# Fitting a minibinder to an Mga helix-turn-helix protein

The starting design is an 88-residue minibinder that sets three helices against an Mga helix-turn-helix domain-containing protein from Lacticaseibacillus saniviri.

Target sequence: MLFEETFLEKADLQKFQMFRILKASGTGIMTVNDLSNEMNISYQQGYNICRELLADLETMSDLPIKTIRKQLMQLRNFDISVDEYRLHLLEDAIQFQFLDYLVQGNIPSVDRFCQERFISRSTLLRKTVPLRDLLAKYHLKLSLTKAEIQGDEKQVRLFLFAFY

Starting binder: MSKERRRKKAYKKASRFLEKLNNGDFSSLSSRSFYRIVKVMKEFYGDDSEEVKEMASAAYKLKKNGKKEDLEELKKLVKKFIKFLESL

Predicted starting complex, target first:
Amino acid sequence: MLFEETFLEKADLQKFQMFRILKASGTGIMTVNDLSNEMNISYQQGYNICRELLADLETMSDLPIKTIRKQLMQLRNFDISVDEYRLHLLEDAIQFQFLDYLVQGNIPSVDRFCQERFISRSTLLRKTVPLRDLLAKYHLKLSLTKAEIQGDEKQVRLFLFAFY
Amino acid sequence: MSKERRRKKAYKKASRFLEKLNNGDFSSLSSRSFYRIVKVMKEFYGDDSEEVKEMASAAYKLKKNGKKEDLEELKKLVKKFIKFLESL
């Protein structure tokens, strides 16, 4: 949960929450209705989230989607871990990708990052507000103009160590 | 991960993307969907390949203009990639 609320958008957080429920130490069959009730969402919302969750898992597994559904929802023995799925979602999150780009990129360019991801600079600015708020807790600033994290070098190292 | 497993996963991702295009509702396609498919293509065609450049350009045209012909061009390129994966 450490970075999920910061980096994941609502739809991805809901998929992660549903997956955690299904991987929890429990017995018995879980239906979409059961999941929707536990998540305090409508059946239609639960159905859509479940469909997208299973689609994600299908790209992560060699198993057919029907087998994944059975193992995850009926048998409760699907073997992809919560941590593996969390990483899958984070790797696809724009804020995580941007942070990684700034840390590991050779001569980073905000314009190139945005171009590759089919977003505007203003969209990136809006989507990175939670990341800026997190960095502020470490007394760090995110500079889009300079494409870097600014602040005390020790604080940068501590943040990156906790992050990576 | 074996090359065969990587190819099968790419095939699933490309097929899922093509299905979304065929449903005709590209307003529900996120910028992440375009990025993901280009990234998958880079893995197999190469980062600087003409195929990847063509795909990125087509994705930009569809996102900017939203025309039916841009959508059909993007579908062609994804189908070509799927056939390429099948030939491996």

Every complex here is a computed model, so the binding outcomes are predictions too, not measurements.

Binder helix 1 runs from the target's A55 to D62. Helix 2 offers R32 and R36 to target D92 and lays Y35 against target R117. Together, helices 2 and 3 surround the target's F118, an aromatic loop residue. All substitutions are in the binder.

## Helix 1 and the target's acidic patches

The first variant combines R5K, K42E and A59G. R5 forms a salt bridge with target D62, K42 grazes target E116, and A59 rests on target F118. It ranks far worse than the start, with no reliable bound arrangement. Shorter reach, reversed charge or a helix loosened by glycine could each contribute.

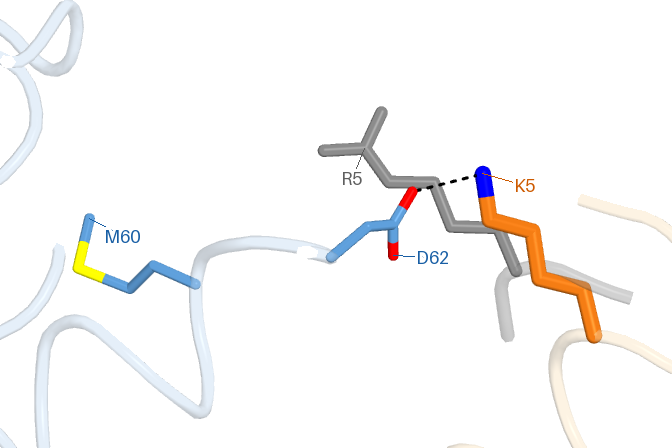
R5K near target M60 and D62, with the old side chain gray, the new one orange and target residues blue. Here and below, any dashes link polar atoms that lie close in one sampled model; the text goes by what most predictions agree on, which may be fewer bonds.

Next, E4P changes a residue with no lasting target contact, and R16Q one that leans on target A55. Predicted affinity is higher, making this the current lead. P4 stays unengaged, while Q16 keeps the packing and hydrogen-bonds to the target's A55 backbone and E58. Glutamine's amide, both donor and acceptor, is the likelier source of the gain.

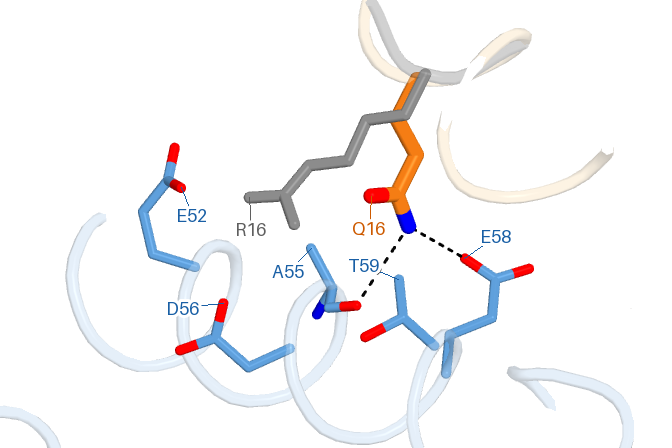
R16Q among target E52, A55, D56, E58 and T59.

K9Y, R32H and Y60L span all three helices. K9 skims target T59, M60 and D62, R32 pairs with target D12 and D92, and Y60 now only brushes target F118. The variant ranks far lower. Y9 meets target T59, and H32 hydrogen-bonds to target D92, but the arginine's salt bridges vanish, as do Q16's hydrogen bonds. Short, mostly neutral histidine probably serves the acidic pair poorly.

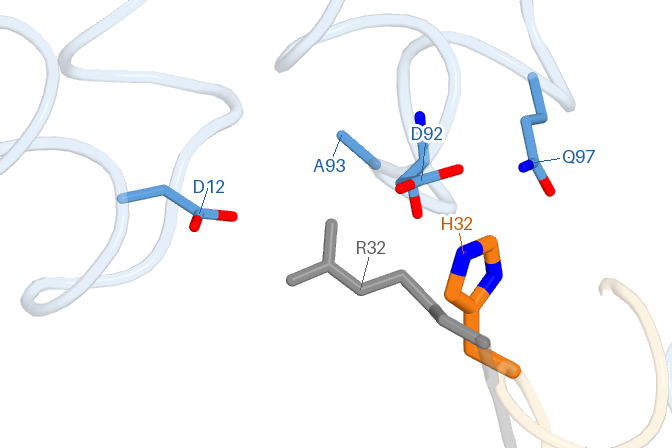
R32H beside target D12, D92, A93 and Q97.

R36H alters a salt-bridge partner of target D92, while A56L enlarges a residue at the fringe of target F118. The pair is predicted to impair binding severely. No dependable complex emerges to explain this, though leucine may crowd the aromatic ring.

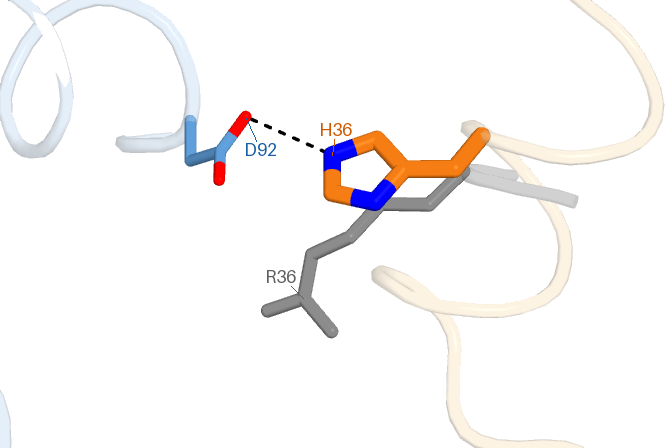
R36H and target D92.

Another variant couples R36H with S31I, replacing a serine that sits against target F118 and hydrogen-bonds to its backbone. It underperforms badly in silico, and its placement is uncertain. Isoleucine lacks the hydroxyl and may be too bulky so near the loop.

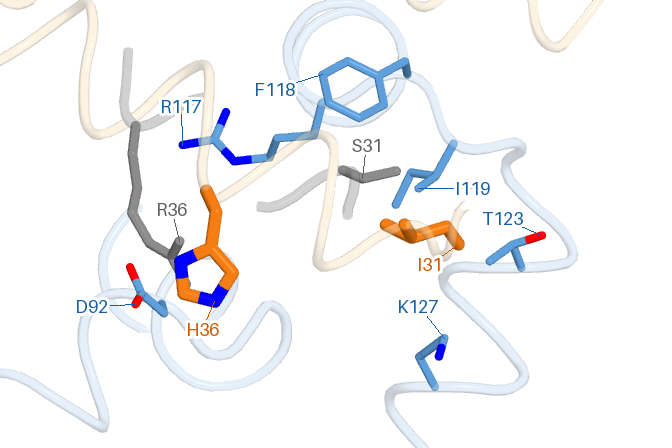
S31I and R36H with target D92, R117, F118 and I119.

K8L and K12R replace lysines that hydrogen-bond to the target backbone, K8 at D62 and K12 at E58 and S61. The ranking is about the same, and the current lead stays. L8 hardly reaches target D62, while R12 extends its backbone bonding to target D62 and L63, perhaps offsetting the loss.

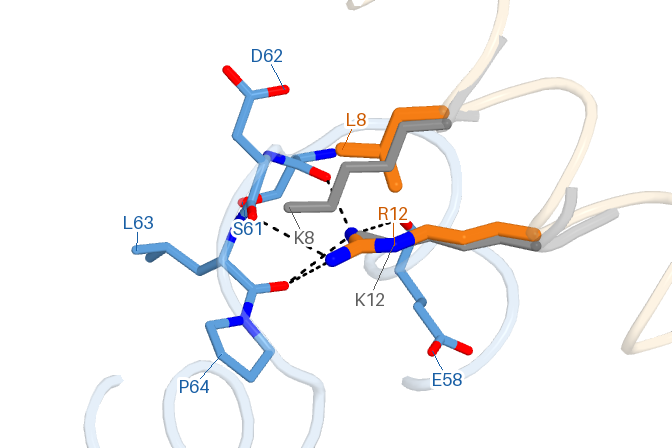
K12R and K8L along target E58 and S61 through P64.

## Around the target's D62, D92 and R117

R5K returns with Y35W. R5 pairs with target D62, and Y35 both rests on and hydrogen-bonds to target R117. Predicted affinity is lower. K5 loses the salt bridge, and W35 lies against target Q97 and R117 without the hydrogen bond. Extra aromatic surface apparently cannot repay those polar losses.

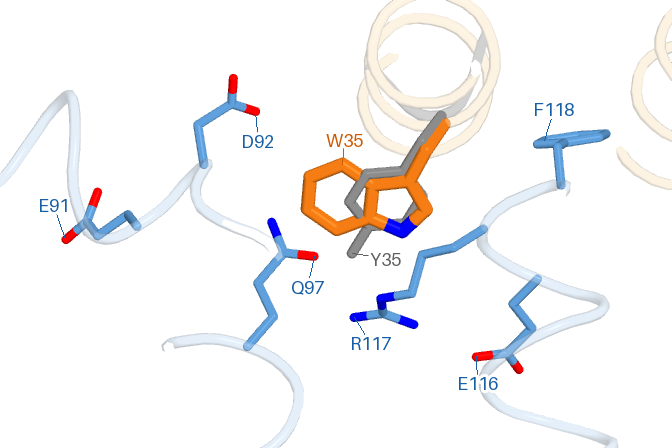
Y35W near target Q97, E116, R117 and F118.

R5A and R32V remove arginines paired with the target's D62, D12 and D92, and A56L again adds bulk near target F118. This variant ranks far worse and finds no convincing fit. Lost charge pairing is a plausible cause, as is crowding by leucine.

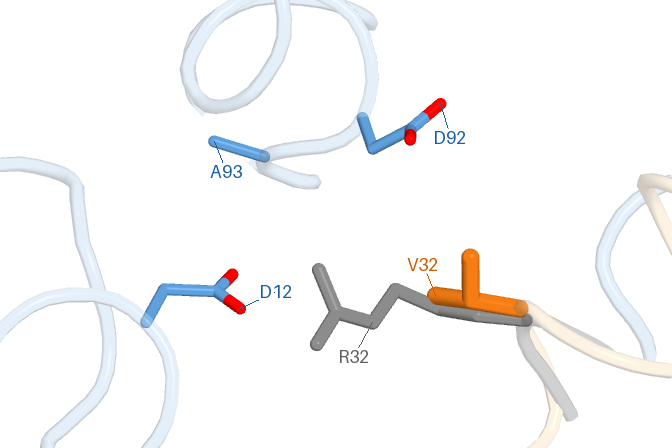
R32V facing target D12, D92 and A93.

R5D, Y35R and R36M change the partners of target D62, R117 and D92, respectively. Predicted affinity is much lower. The model leaves the contacts unresolved, but D5 and R35 would each face a like charge, suggesting repulsion.

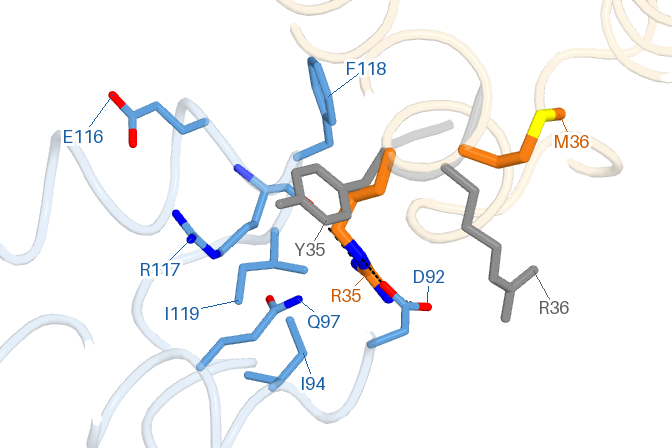
Y35R and R36M with target D92, Q97, R117 and F118.

S31G and R36A trim the serine bonded to target F118's backbone and an arginine paired with target D92. The variant ranks lower. G31 merely skims target R117 and F118, A36 disengages, and binder R32 also loses its salt bridge to D92. Helix 2 seems less firmly held, though neither substitution can be singled out.

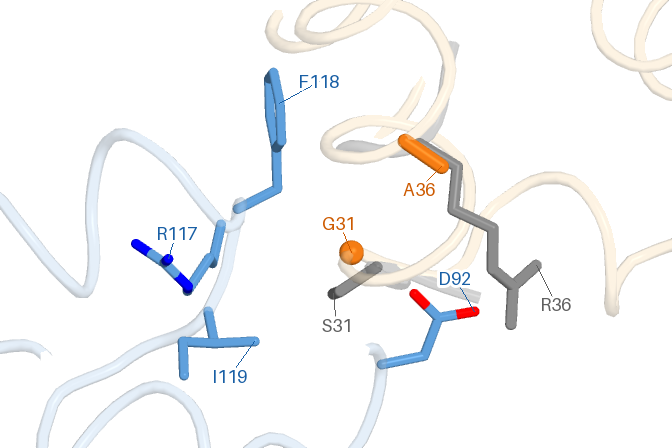
S31G and R36A with target D92, R117, F118 and I119.

## The rim of the F118 site and the flanking helices

S15R changes a serine with no persistent target contact, and Y60H a tyrosine lightly touching target F118. Together they outperform the current lead in silico, and both carry forward. R15 finds no steady partner, but H60 nestles against target Q115 and F118 and hydrogen-bonds to the Q115 backbone. The smaller polar ring may fit better, while R15 could add attraction to the acidic surface.

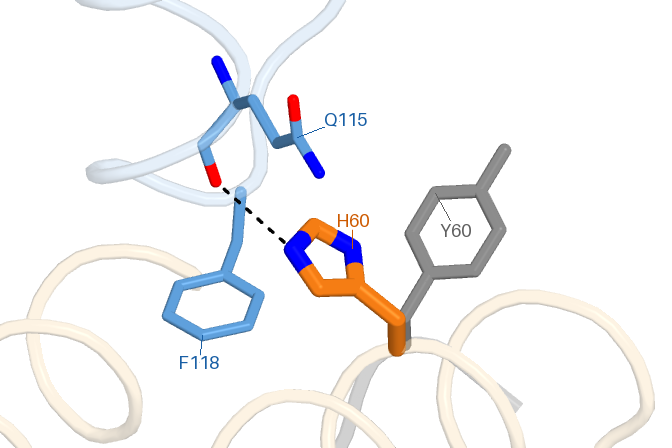
Y60H beside target Q115 and F118.

K9Y and Y35K follow, with K9 now resting on target M60 and Y35 still bonded to target R117. The variant ranks far worse, without a trustworthy binding geometry. Trading an aromatic ring for a positive charge beside that arginine is a likely problem.

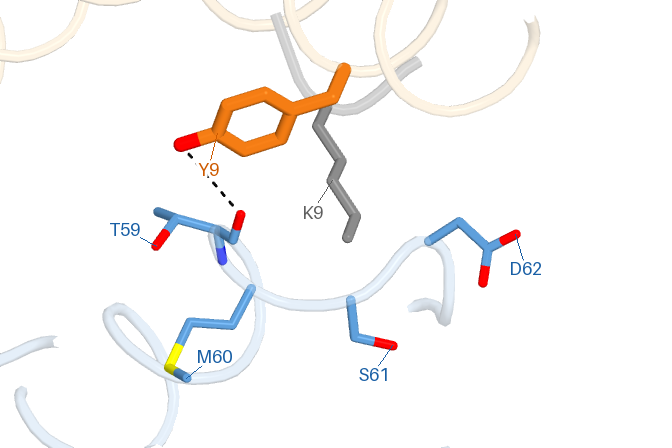
K9Y near target T59, M60, S61 and D62.

K3F, at a position free of steady contacts, accompanies R36H, which revisits the salt bridge to target D92. Predicted affinity is essentially unchanged, and neither is kept. H36 hydrogen-bonds to D92, while binder R32 loses its bond to that residue's backbone and nears the positive target K15. Histidine is tolerated here, which casts suspicion on its earlier companions, A56L and S31I, although the background has changed.

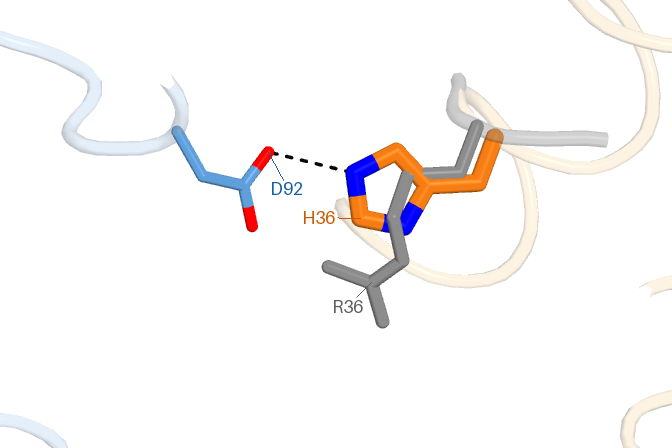
R36H opposite target D92.

K9Y and R36S alter the contacts with target M60 and D92. The variant ranks about level with the current lead, which stays. Y9 settles on target T59, S36 has no stable partner, and binder R5 loses its salt bridge to target D62. The contacts do not explain why this costs so little, but R36 looks dispensable here, and Y35K becomes the likelier cause of the earlier drop with K9Y.

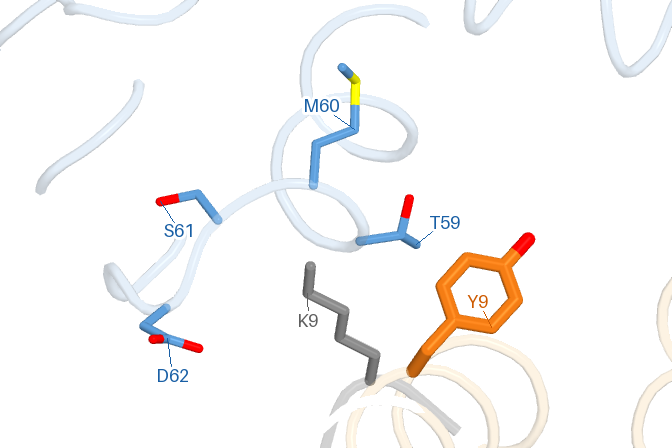
K9Y alongside target T59 through D62.

## The S61–L63 loop and the binder's other surfaces

K8R, K12I and F34L come together. K8 hydrogen-bonds to the target backbone at D62, K12 does so at E58, S61 and L63, and F34 presses on target F118. The trio is predicted to improve binding and becomes the current lead.

R8 bonds to the target's S61 and D62 backbone, I12 lies against target E58, and binder R15 gains a salt bridge to E58. L34 still meets target F118, though binder K63 no longer does. R8 and R15 may take over the polar work of K12, but the credit cannot be divided.

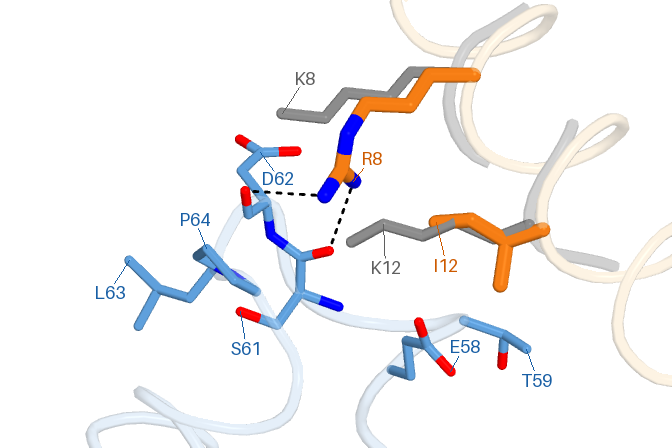
K12I and K8R with target E58, T59, S61, D62 and L63.

R8F and Y35K replace that loop-binding arginine and the tyrosine on target R117. The variant underperforms by a wide margin in silico, and its docking is uncertain. Phenylalanine's side chain cannot donate hydrogen bonds to the loop, and lysine probably again repels R117.

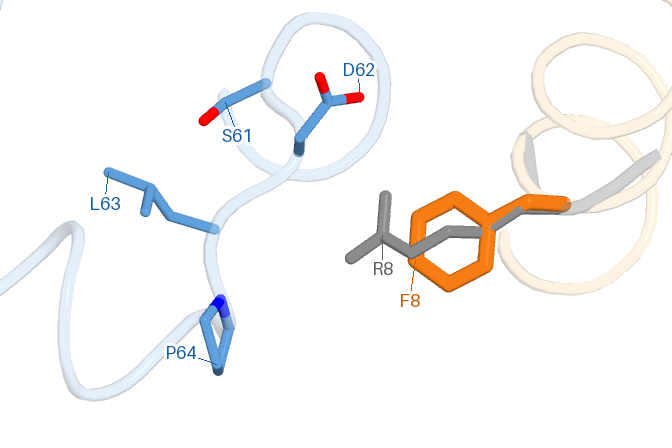
R8F, overlaid on the earlier design's pose, near target S61 through P64.

A14S and K61R change binder residues that have no consistent target contact. The ranking hardly moves, and neither is adopted. Both new side chains also stay unengaged, which probably explains the result.

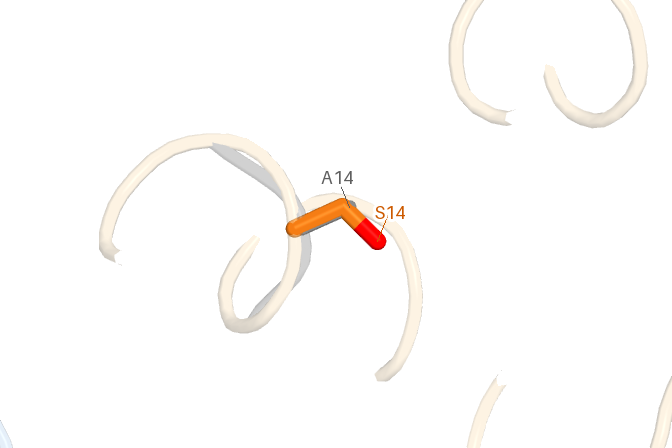
A14S, with no target residue close enough to draw.

## What this target wants

The best design carries E4P, K8R, K12I, S15R, R16Q, F34L and Y60H. It ranks far higher than the start, with a confidently predicted interface.

Final binder: MSKPRRRRKAYIKARQFLEKLNNGDFSSLSSRSLYRIVKVMKEFYGDDSEEVKEMASAAHKLKKNGKKEDLEELKKLVKKFIKFLESL

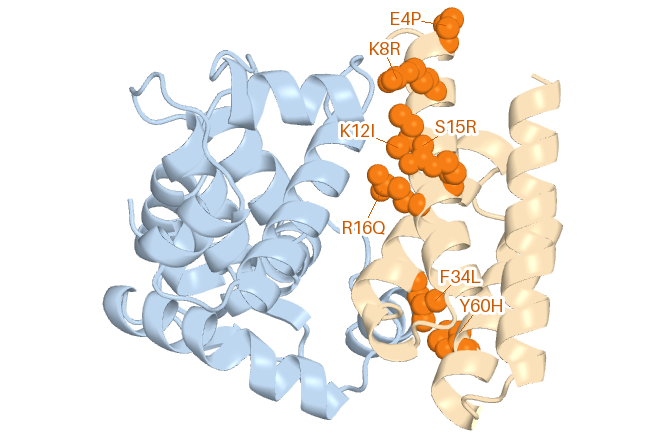
The whole complex, with the target pale blue, the binder pale orange and substituted side chains as orange spheres.

On helix 1, the predictions favor positive charges and hydrogen-bond donors: R5 and R8 at target D62, R15 at target E58, K20 at target E52, and Q16 between target A55 and E58. Binder position 12 can be nonpolar, at least alongside R8 and R15.

On helix 2, they favor R32 spanning target D12 and D92, and Y35 offering a ring and a hydrogen bond to target R117. Position 36 is more forgiving. Around target F118, the preferred lining is nonpolar L34, V38 and A59, edged by S31 and H60, which bond to the target backbone.

Because substitutions always come in groups, the warnings are inferences. The predictions favor avoiding positive charge at binder position 35, negative charge at 5, short uncharged residues at 32, and added bulk at 31 or 56.